# Antibody substitutions at a helical site on a DUF3572 domain

The target is a DUF3572 domain-containing protein from Minwuia sp., with the sequence: MRDERPTIMALNAVQHIAADEHLLSAFVQQAGVTPAEVRDRIMEPEFQAGVMDFIMGDEQLALDFCAAFGHPPESLKAVRRALPGAGTEYY

The starting antibody Fv has the sequences: VH: EVQLVESGGGVVQPGGSLRLSCAVSGFSVSSYGSHWVRQAPGKGLDWVSLITSKSGNTYYADSVKGRFTISRDSSKNSLYLQMNSLRTEDTALYYCAKSVEVEKLLMLYYLDIWGQGTMVTVSS VL: DIQMTQSPSSLSASVGDRVTITCRASQSVSYELNWYQQKPGKAPKLLIYVTRLLQSGVPSRFSGSGSGTDFTLTISSLQPEDFATYYCQQAYDLPLTFGPGTKVDIK

The site is mostly helical, running from the target's N-terminus through Gln15 to Leu24, and from Pro35 to Met43. Initially, CDR-H3 lies against Gln15 and a nonpolar patch including Ala18, Leu24, Pro35 and Val38, while the light chain meets Arg39, Met43 and the N-terminal stretch.

Antibody residues are labelled HC (heavy chain) or LC (light chain) and numbered sequentially along each chain; unlabelled residues belong to the target. All structures and binding effects are computed rather than measured. Each candidate is built on, and compared with, the best design so far.

## HC Ser53Gly

HC Ser53, in CDR-H2, has no lasting contact with the target. Replacing it with glycine is predicted to stabilize the complex, and the substitution is kept.

The glycine makes no contact either, but HC Leu106 gains a backbone hydrogen bond to Arg39 while losing its packing there, and both HC Leu105 and HC Leu106 leave Val14. The benefit is presumably indirect.

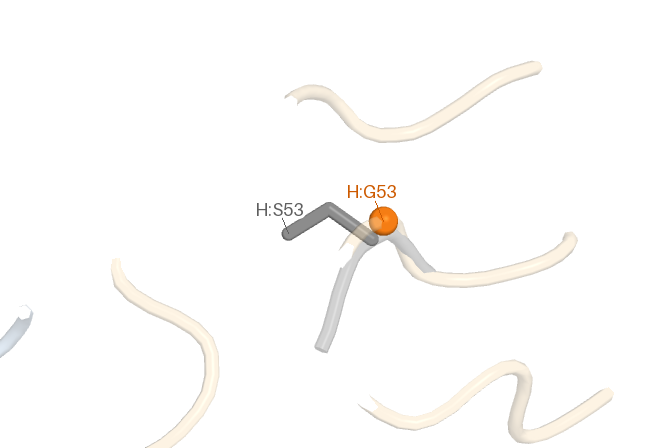
HC Ser53Gly, with the old side chain in gray and the new residue in orange; target residues, blue in other close-ups, are too distant to appear. Throughout, dashed lines are the polar contacts of just the one model drawn; the text follows the consensus of the predictions, so the two can differ.

## HC Val102Ala + HC Leu106Tyr + LC Val50Ser + LC Leu53Trp

HC Val102 rests on Gln15, and HC Leu106 bonds to Arg39 through its backbone. LC Val50 covers Met43, and LC Leu53 meets Glu4, Thr7 and Ile8. Computed binding goes down sharply.

No reliable pose emerges. Shrinking some contact residues while enlarging others may spoil the fit, but no single substitution can be blamed.

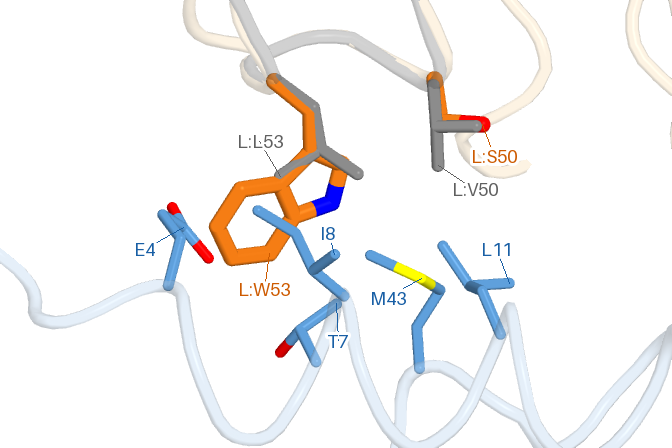
LC Leu53Trp and LC Val50Ser, laid onto the earlier pose near Glu4, Thr7, Ile8, Leu11 and Met43.

## HC Val100Ile + HC Leu106Gly + HC Tyr109Asn + LC Ser30Leu

HC Val100 grazes Gln15 and HC Leu106 has its backbone bond to Arg39, whereas HC Tyr109 and LC Ser30 lack steady contacts. Predicted affinity is higher, and all four substitutions carry forward.

HC Ile100, HC Gly106 and LC Leu30 only brush Gln15, Arg39 and Asp40, respectively, and HC Asn109 remains uninvolved. LC Tyr31 now packs against Arg39, perhaps helped by the removal of the leucine side chain, although the credit belongs to the set.

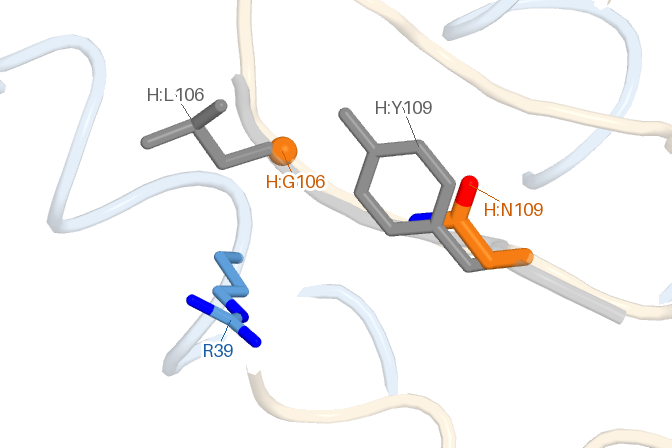
HC Leu106Gly and HC Tyr109Asn, shown with Arg39.

## HC Lys104Asn + HC Gly106Arg + LC Leu30Arg + LC Arg52Asp

HC Lys104 forms a salt bridge with Glu21, as LC Arg52 does with Glu4, close to Arg2. HC Gly106 and LC Leu30 lightly touch Arg39 and Asp40. The result is a large predicted loss.

The antibody cannot be placed with confidence. Charge is a plausible cause: both salt-bridging side chains are gone, and the earlier pose would put aspartate near Glu4 and arginine near Arg39.

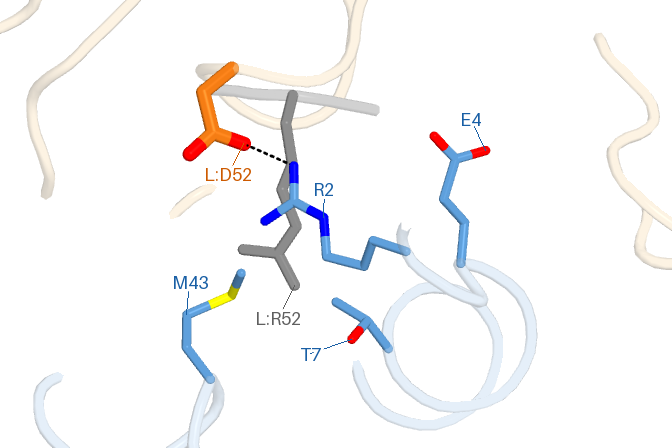
LC Arg52Asp, shown with Arg2, Glu4, Thr7 and Met43.

## HC Val29Ile + HC Glu101Ser + LC Tyr92Arg

Neither HC Val29 nor HC Glu101 engages the target steadily, while LC Tyr92 lies against Arg39 and bonds to it through its backbone. Computed binding goes up, making this candidate the best design so far.

LC Arg92 keeps the backbone bond and adds a salt bridge to Asp40, despite the like charge of nearby Arg39. The LC Ala91 backbone also bonds to Arg39, and HC Ile100 and LC Leu30 settle onto Gln15 and Asp40. The salt bridge is a likely contributor, but the heavy-chain substitutions, though still out of contact, may also matter.

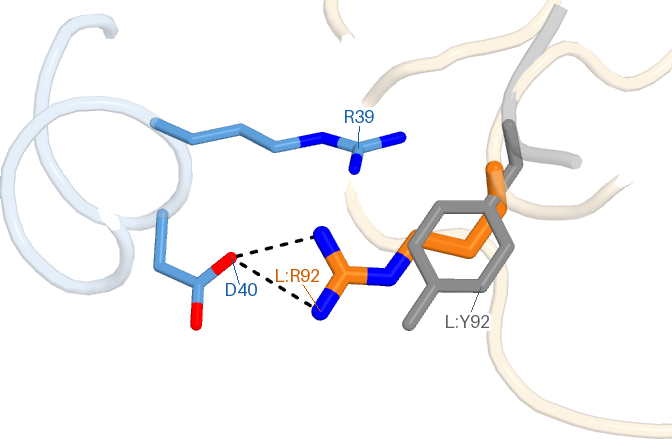
LC Tyr92Arg beside Arg39 and Asp40.

## HC Lys104Arg + LC Tyr31Ala + LC Arg52Lys

HC Lys104 pairs with Glu21 and leans on Leu24, and LC Arg52 pairs with Glu4. LC Tyr31 hydrogen-bonds to the Arg39 backbone and covers Arg39, Ile42 and Met43. The combination is predicted to destabilize the complex.

HC Arg104 trades the salt bridge for hydrogen bonds to the Ala18 and Ala19 backbones, LC Lys52 retains its pairing, and LC Ala31 merely grazes Met43. Losing the tyrosine ring probably costs more than any new bonds return.

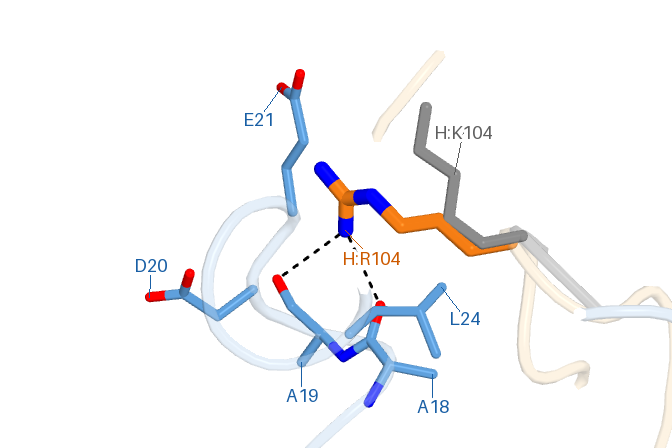
HC Lys104Arg among Ala18, Ala19, Asp20, Glu21 and Leu24.

## HC Leu105Tyr

HC Leu105 sits in the patch formed by Ala18, Leu24, Pro35 and Val38. With tyrosine here, predicted affinity is much lower.

The ring reaches only Leu24 and Pro35. HC Val102 also leaves Gln15, and HC Lys104 loses its salt bridge and its hold on Leu24. Tyrosine seems to fit the patch poorly and disturb the surrounding loop.

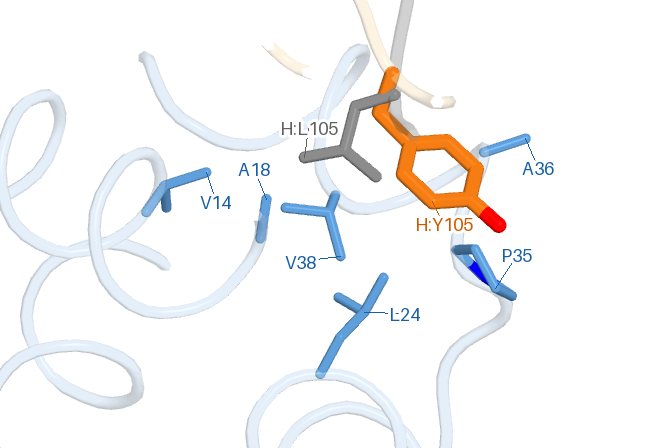
HC Leu105Tyr near Val14, Ala18, Leu24, Pro35 and Val38.

## HC Leu108Met

HC Leu108 makes only glancing contact with Leu11. Methionine leaves computed binding essentially unchanged and is not adopted.

The new side chain has no steady contact, suggesting a peripheral position where a similar nonpolar residue makes little difference.

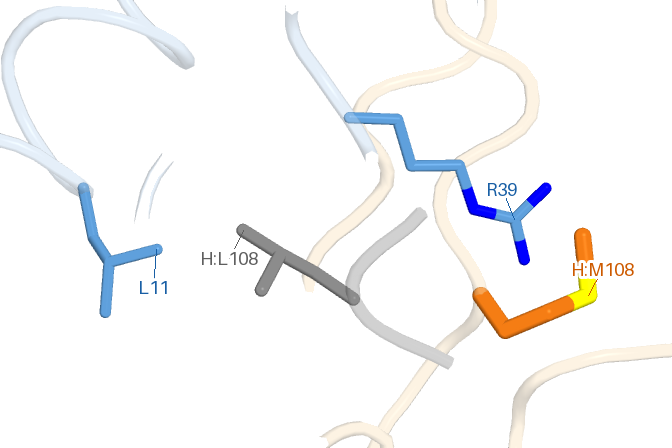
HC Leu108Met, shown with Leu11 and Arg39.

## HC Lys104Arg + HC Gly106Tyr + LC Arg52Leu

HC Lys104 and LC Arg52 supply the salt bridges to Glu21 and Glu4, and the HC Gly106 backbone now bonds to Arg39. A large predicted loss follows.

The pose shifts and all of these bonds disappear. HC Arg104 again finds the Ala18 and Ala19 backbones, HC Tyr106 lies on Arg39, and LC Leu52 meets Glu4, Thr7 and Ile8. The new contacts apparently cannot replace the old bonds or the packing on Gln15, which is also lost.

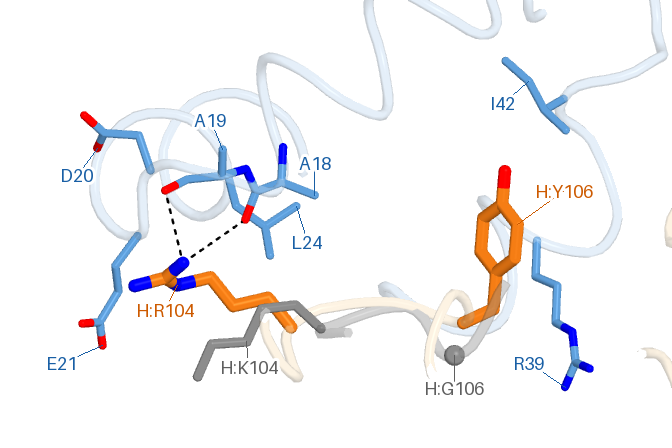
HC Lys104Arg and HC Gly106Tyr, shown with Ala18, Ala19, Glu21, Leu24, Arg39 and Ile42.

## HC Leu105Ala

This substitution shortens the side chain that spans Ala18, Leu24, Pro35 and Val38. It is predicted to destabilize the complex strongly.

Alanine touches only Leu24, and HC Val102 and HC Lys104 lose the same contacts as with tyrosine. Since both larger and smaller residues have this effect, leucine probably anchors the loop through its particular size and shape.

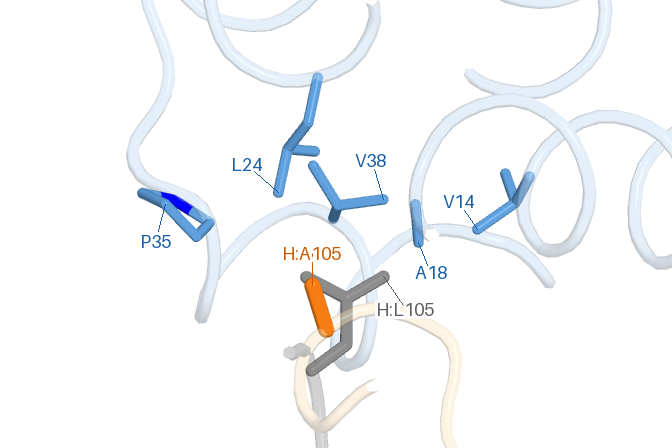
HC Leu105Ala facing Val14, Ala18, Leu24, Pro35 and Val38.

## LC Tyr31Asp

LC Tyr31 lies across Arg39, Ile42 and Met43, hydrogen-bonded to the Arg39 backbone. With aspartate in its place, computed binding drops steeply.

Only the Met43 contact survives, and no salt bridge to Arg39 forms. Aspartate is probably too short, and too polar for the surface of Ile42 and Met43.

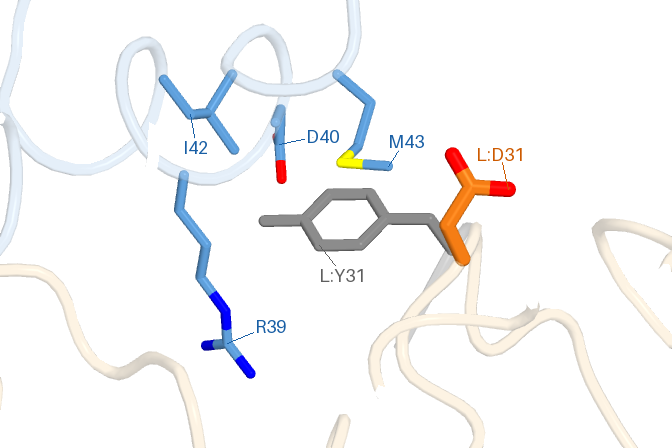
LC Tyr31Asp beside Arg39, Asp40, Ile42 and Met43.

## HC Ile100Pro + HC Leu108Tyr + LC Glu32Gln + LC Arg52Ser

HC Ile100 rests on Gln15 and HC Leu108 brushes Leu11, while LC Glu32 and LC Arg52 form salt bridges with Arg39 and Glu4. Predicted affinity is far lower.

HC Tyr108 packs against Leu11, but the other new residues scarcely reach their partners, and LC Tyr31 loses Arg39 and Ile42. Removing the complementary charges may loosen the light chain, though proline could also distort CDR-H3.

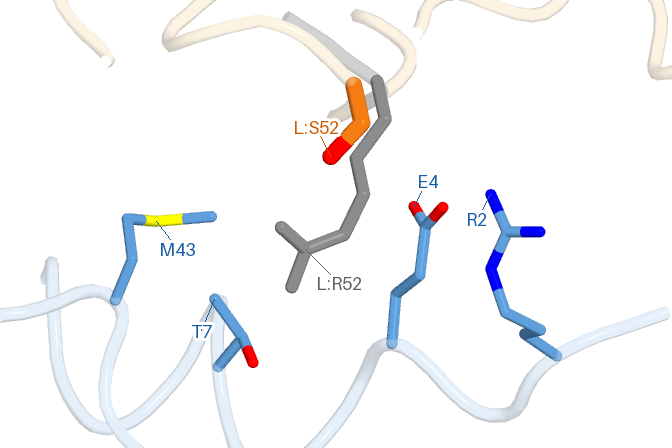
LC Arg52Ser near Arg2, Glu4, Thr7 and Met43.

## LC Tyr31Leu

Here an aliphatic side chain replaces the tyrosine that bonds to Arg39 and covers Ile42 and Met43. The predicted loss is large.

Like aspartate, leucine contacts only Met43. Asp40 also loses LC Leu30 and lies close to the like-charged LC Glu32. Hydrophobicity alone appears insufficient; the position seems to need tyrosine's reach, ring and hydroxyl.

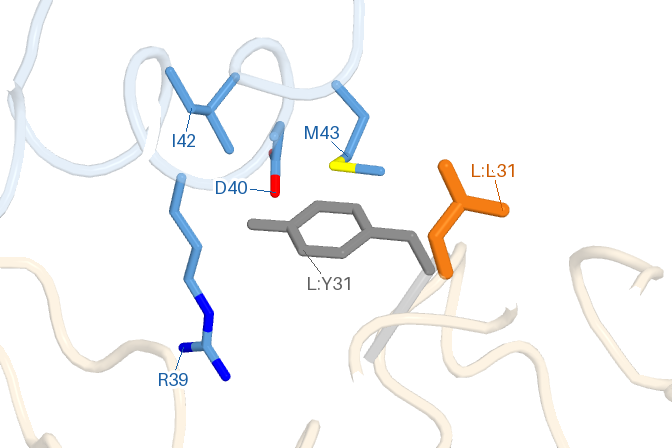
LC Tyr31Leu beside Arg39, Asp40, Ile42 and Met43.

## HC Leu105Ala + HC Gly106Glu + HC Met107Phe + LC Glu32Gln

HC Leu105 occupies the nonpolar patch. The others all engage Arg39: HC Gly106 by its backbone, HC Met107 by packing and LC Glu32 by a salt bridge. Computed binding goes down heavily.

HC Phe107 takes over much of the patch as HC Ala105 loses contact. HC Glu106 and LC Gln32 hydrogen-bond to Arg39 without forming salt bridges, LC Tyr31 leaves it, and the Glu21 pairing breaks. HC Leu105Ala was costly alone, and the ring apparently cannot make up for it in this combination.

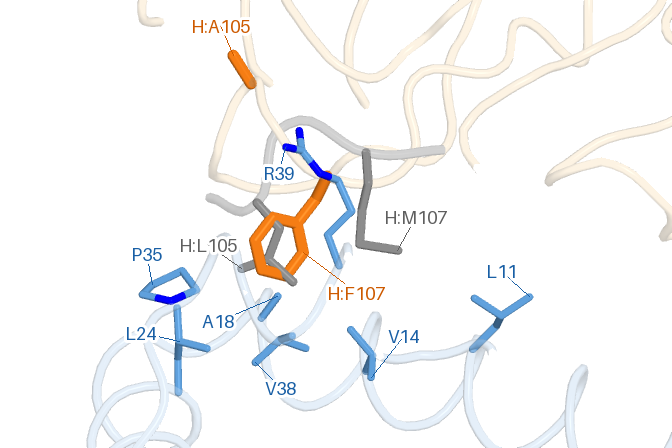
HC Met107Phe and HC Leu105Ala, shown with Val14, Ala18, Leu24, Pro35, Val38 and Arg39.

## HC Gly106Glu + HC Met107Phe + LC Gln55Glu + LC Arg92Tyr

HC Gly106 and HC Met107 contact Arg39, LC Arg92 bonds to it and pairs with Asp40, and LC Gln55 has no steady partner. These substitutions are predicted to destabilize the complex severely.

HC Phe107 meets Val14, Arg39 and Ile42, HC Glu106 and LC Tyr92 keep their backbone bonds, and LC Glu55 stays clear. However, Asp40 loses both its salt bridge and LC Leu30, and LC Ala91 releases Arg39. This largely reverses the contacts gained alongside LC Tyr92Arg, which may explain part of the loss.

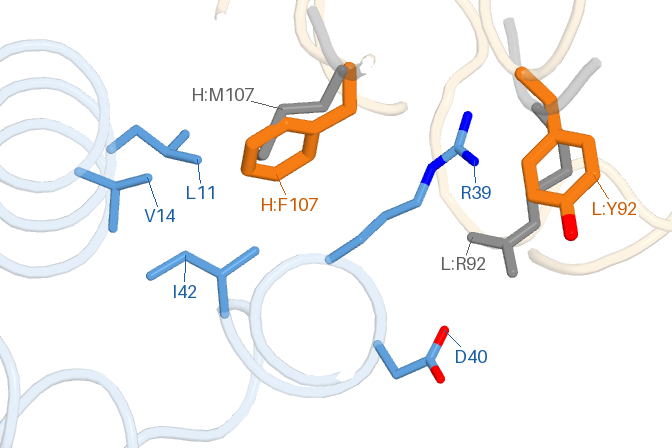
HC Met107Phe and LC Arg92Tyr, shown with Val14, Arg39, Asp40 and Ile42.

## The resulting design and the target's preferences

The best design overall carries HC Val29Ile + HC Ser53Gly + HC Val100Ile + HC Glu101Ser + HC Leu106Gly + HC Tyr109Asn + LC Ser30Leu + LC Tyr92Arg. Its interface is modelled with confidence, and its predicted affinity is much higher than that of the starting antibody.

Its sequences are: VH: EVQLVESGGGVVQPGGSLRLSCAVSGFSISSYGSHWVRQAPGKGLDWVSLITGKSGNTYYADSVKGRFTISRDSSKNSLYLQMNSLRTEDTALYYCAKSISVEKLGMLNYLDIWGQGTMVTVSS VL: DIQMTQSPSSLSASVGDRVTITCRASQSVLYELNWYQQKPGKAPKLLIYVTRLLQSGVPSRFSGSGSGTDFTLTISSLQPEDFATYYCQQARDLPLTFGPGTKVDIK

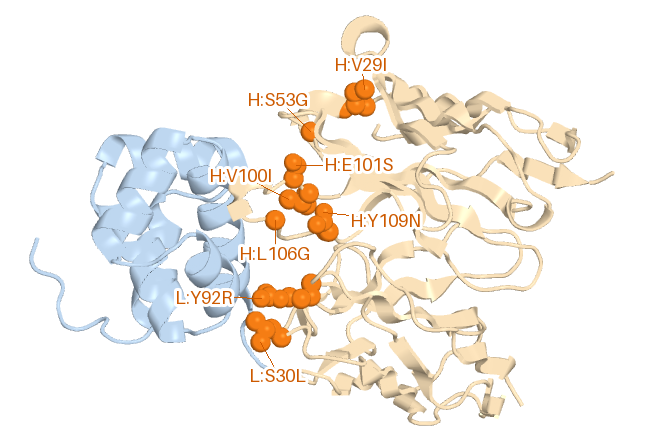
The final complex, with the target in pale blue, the antibody in pale orange and the substituted side chains as orange spheres.

The predictions most clearly favor leucine at HC 105, fitted against Ala18, Leu24, Pro35 and Val38, and tyrosine at LC 31, spanning Arg39, Ile42 and Met43. Every single substitution tried at either position brings a large predicted loss.

The other preferences rest on combined substitutions and are less certain. Arg39 is the hub, suited by LC Glu32, by HC Met107 and by backbone bonds from HC Gly106, LC Ala91 and LC Arg92. The acidic Glu4, Glu21 and Asp40 favor the basic LC Arg52, HC Lys104 and LC Arg92, respectively. Branched aliphatic residues at HC 100, HC 102, LC 30, LC 50 and LC 53 complete the packing.

The predictions argue against resizing HC Leu105, shortening LC Tyr31 or removing the paired charges, and no candidate with a large or charged replacement for HC Gly106 improves computed binding.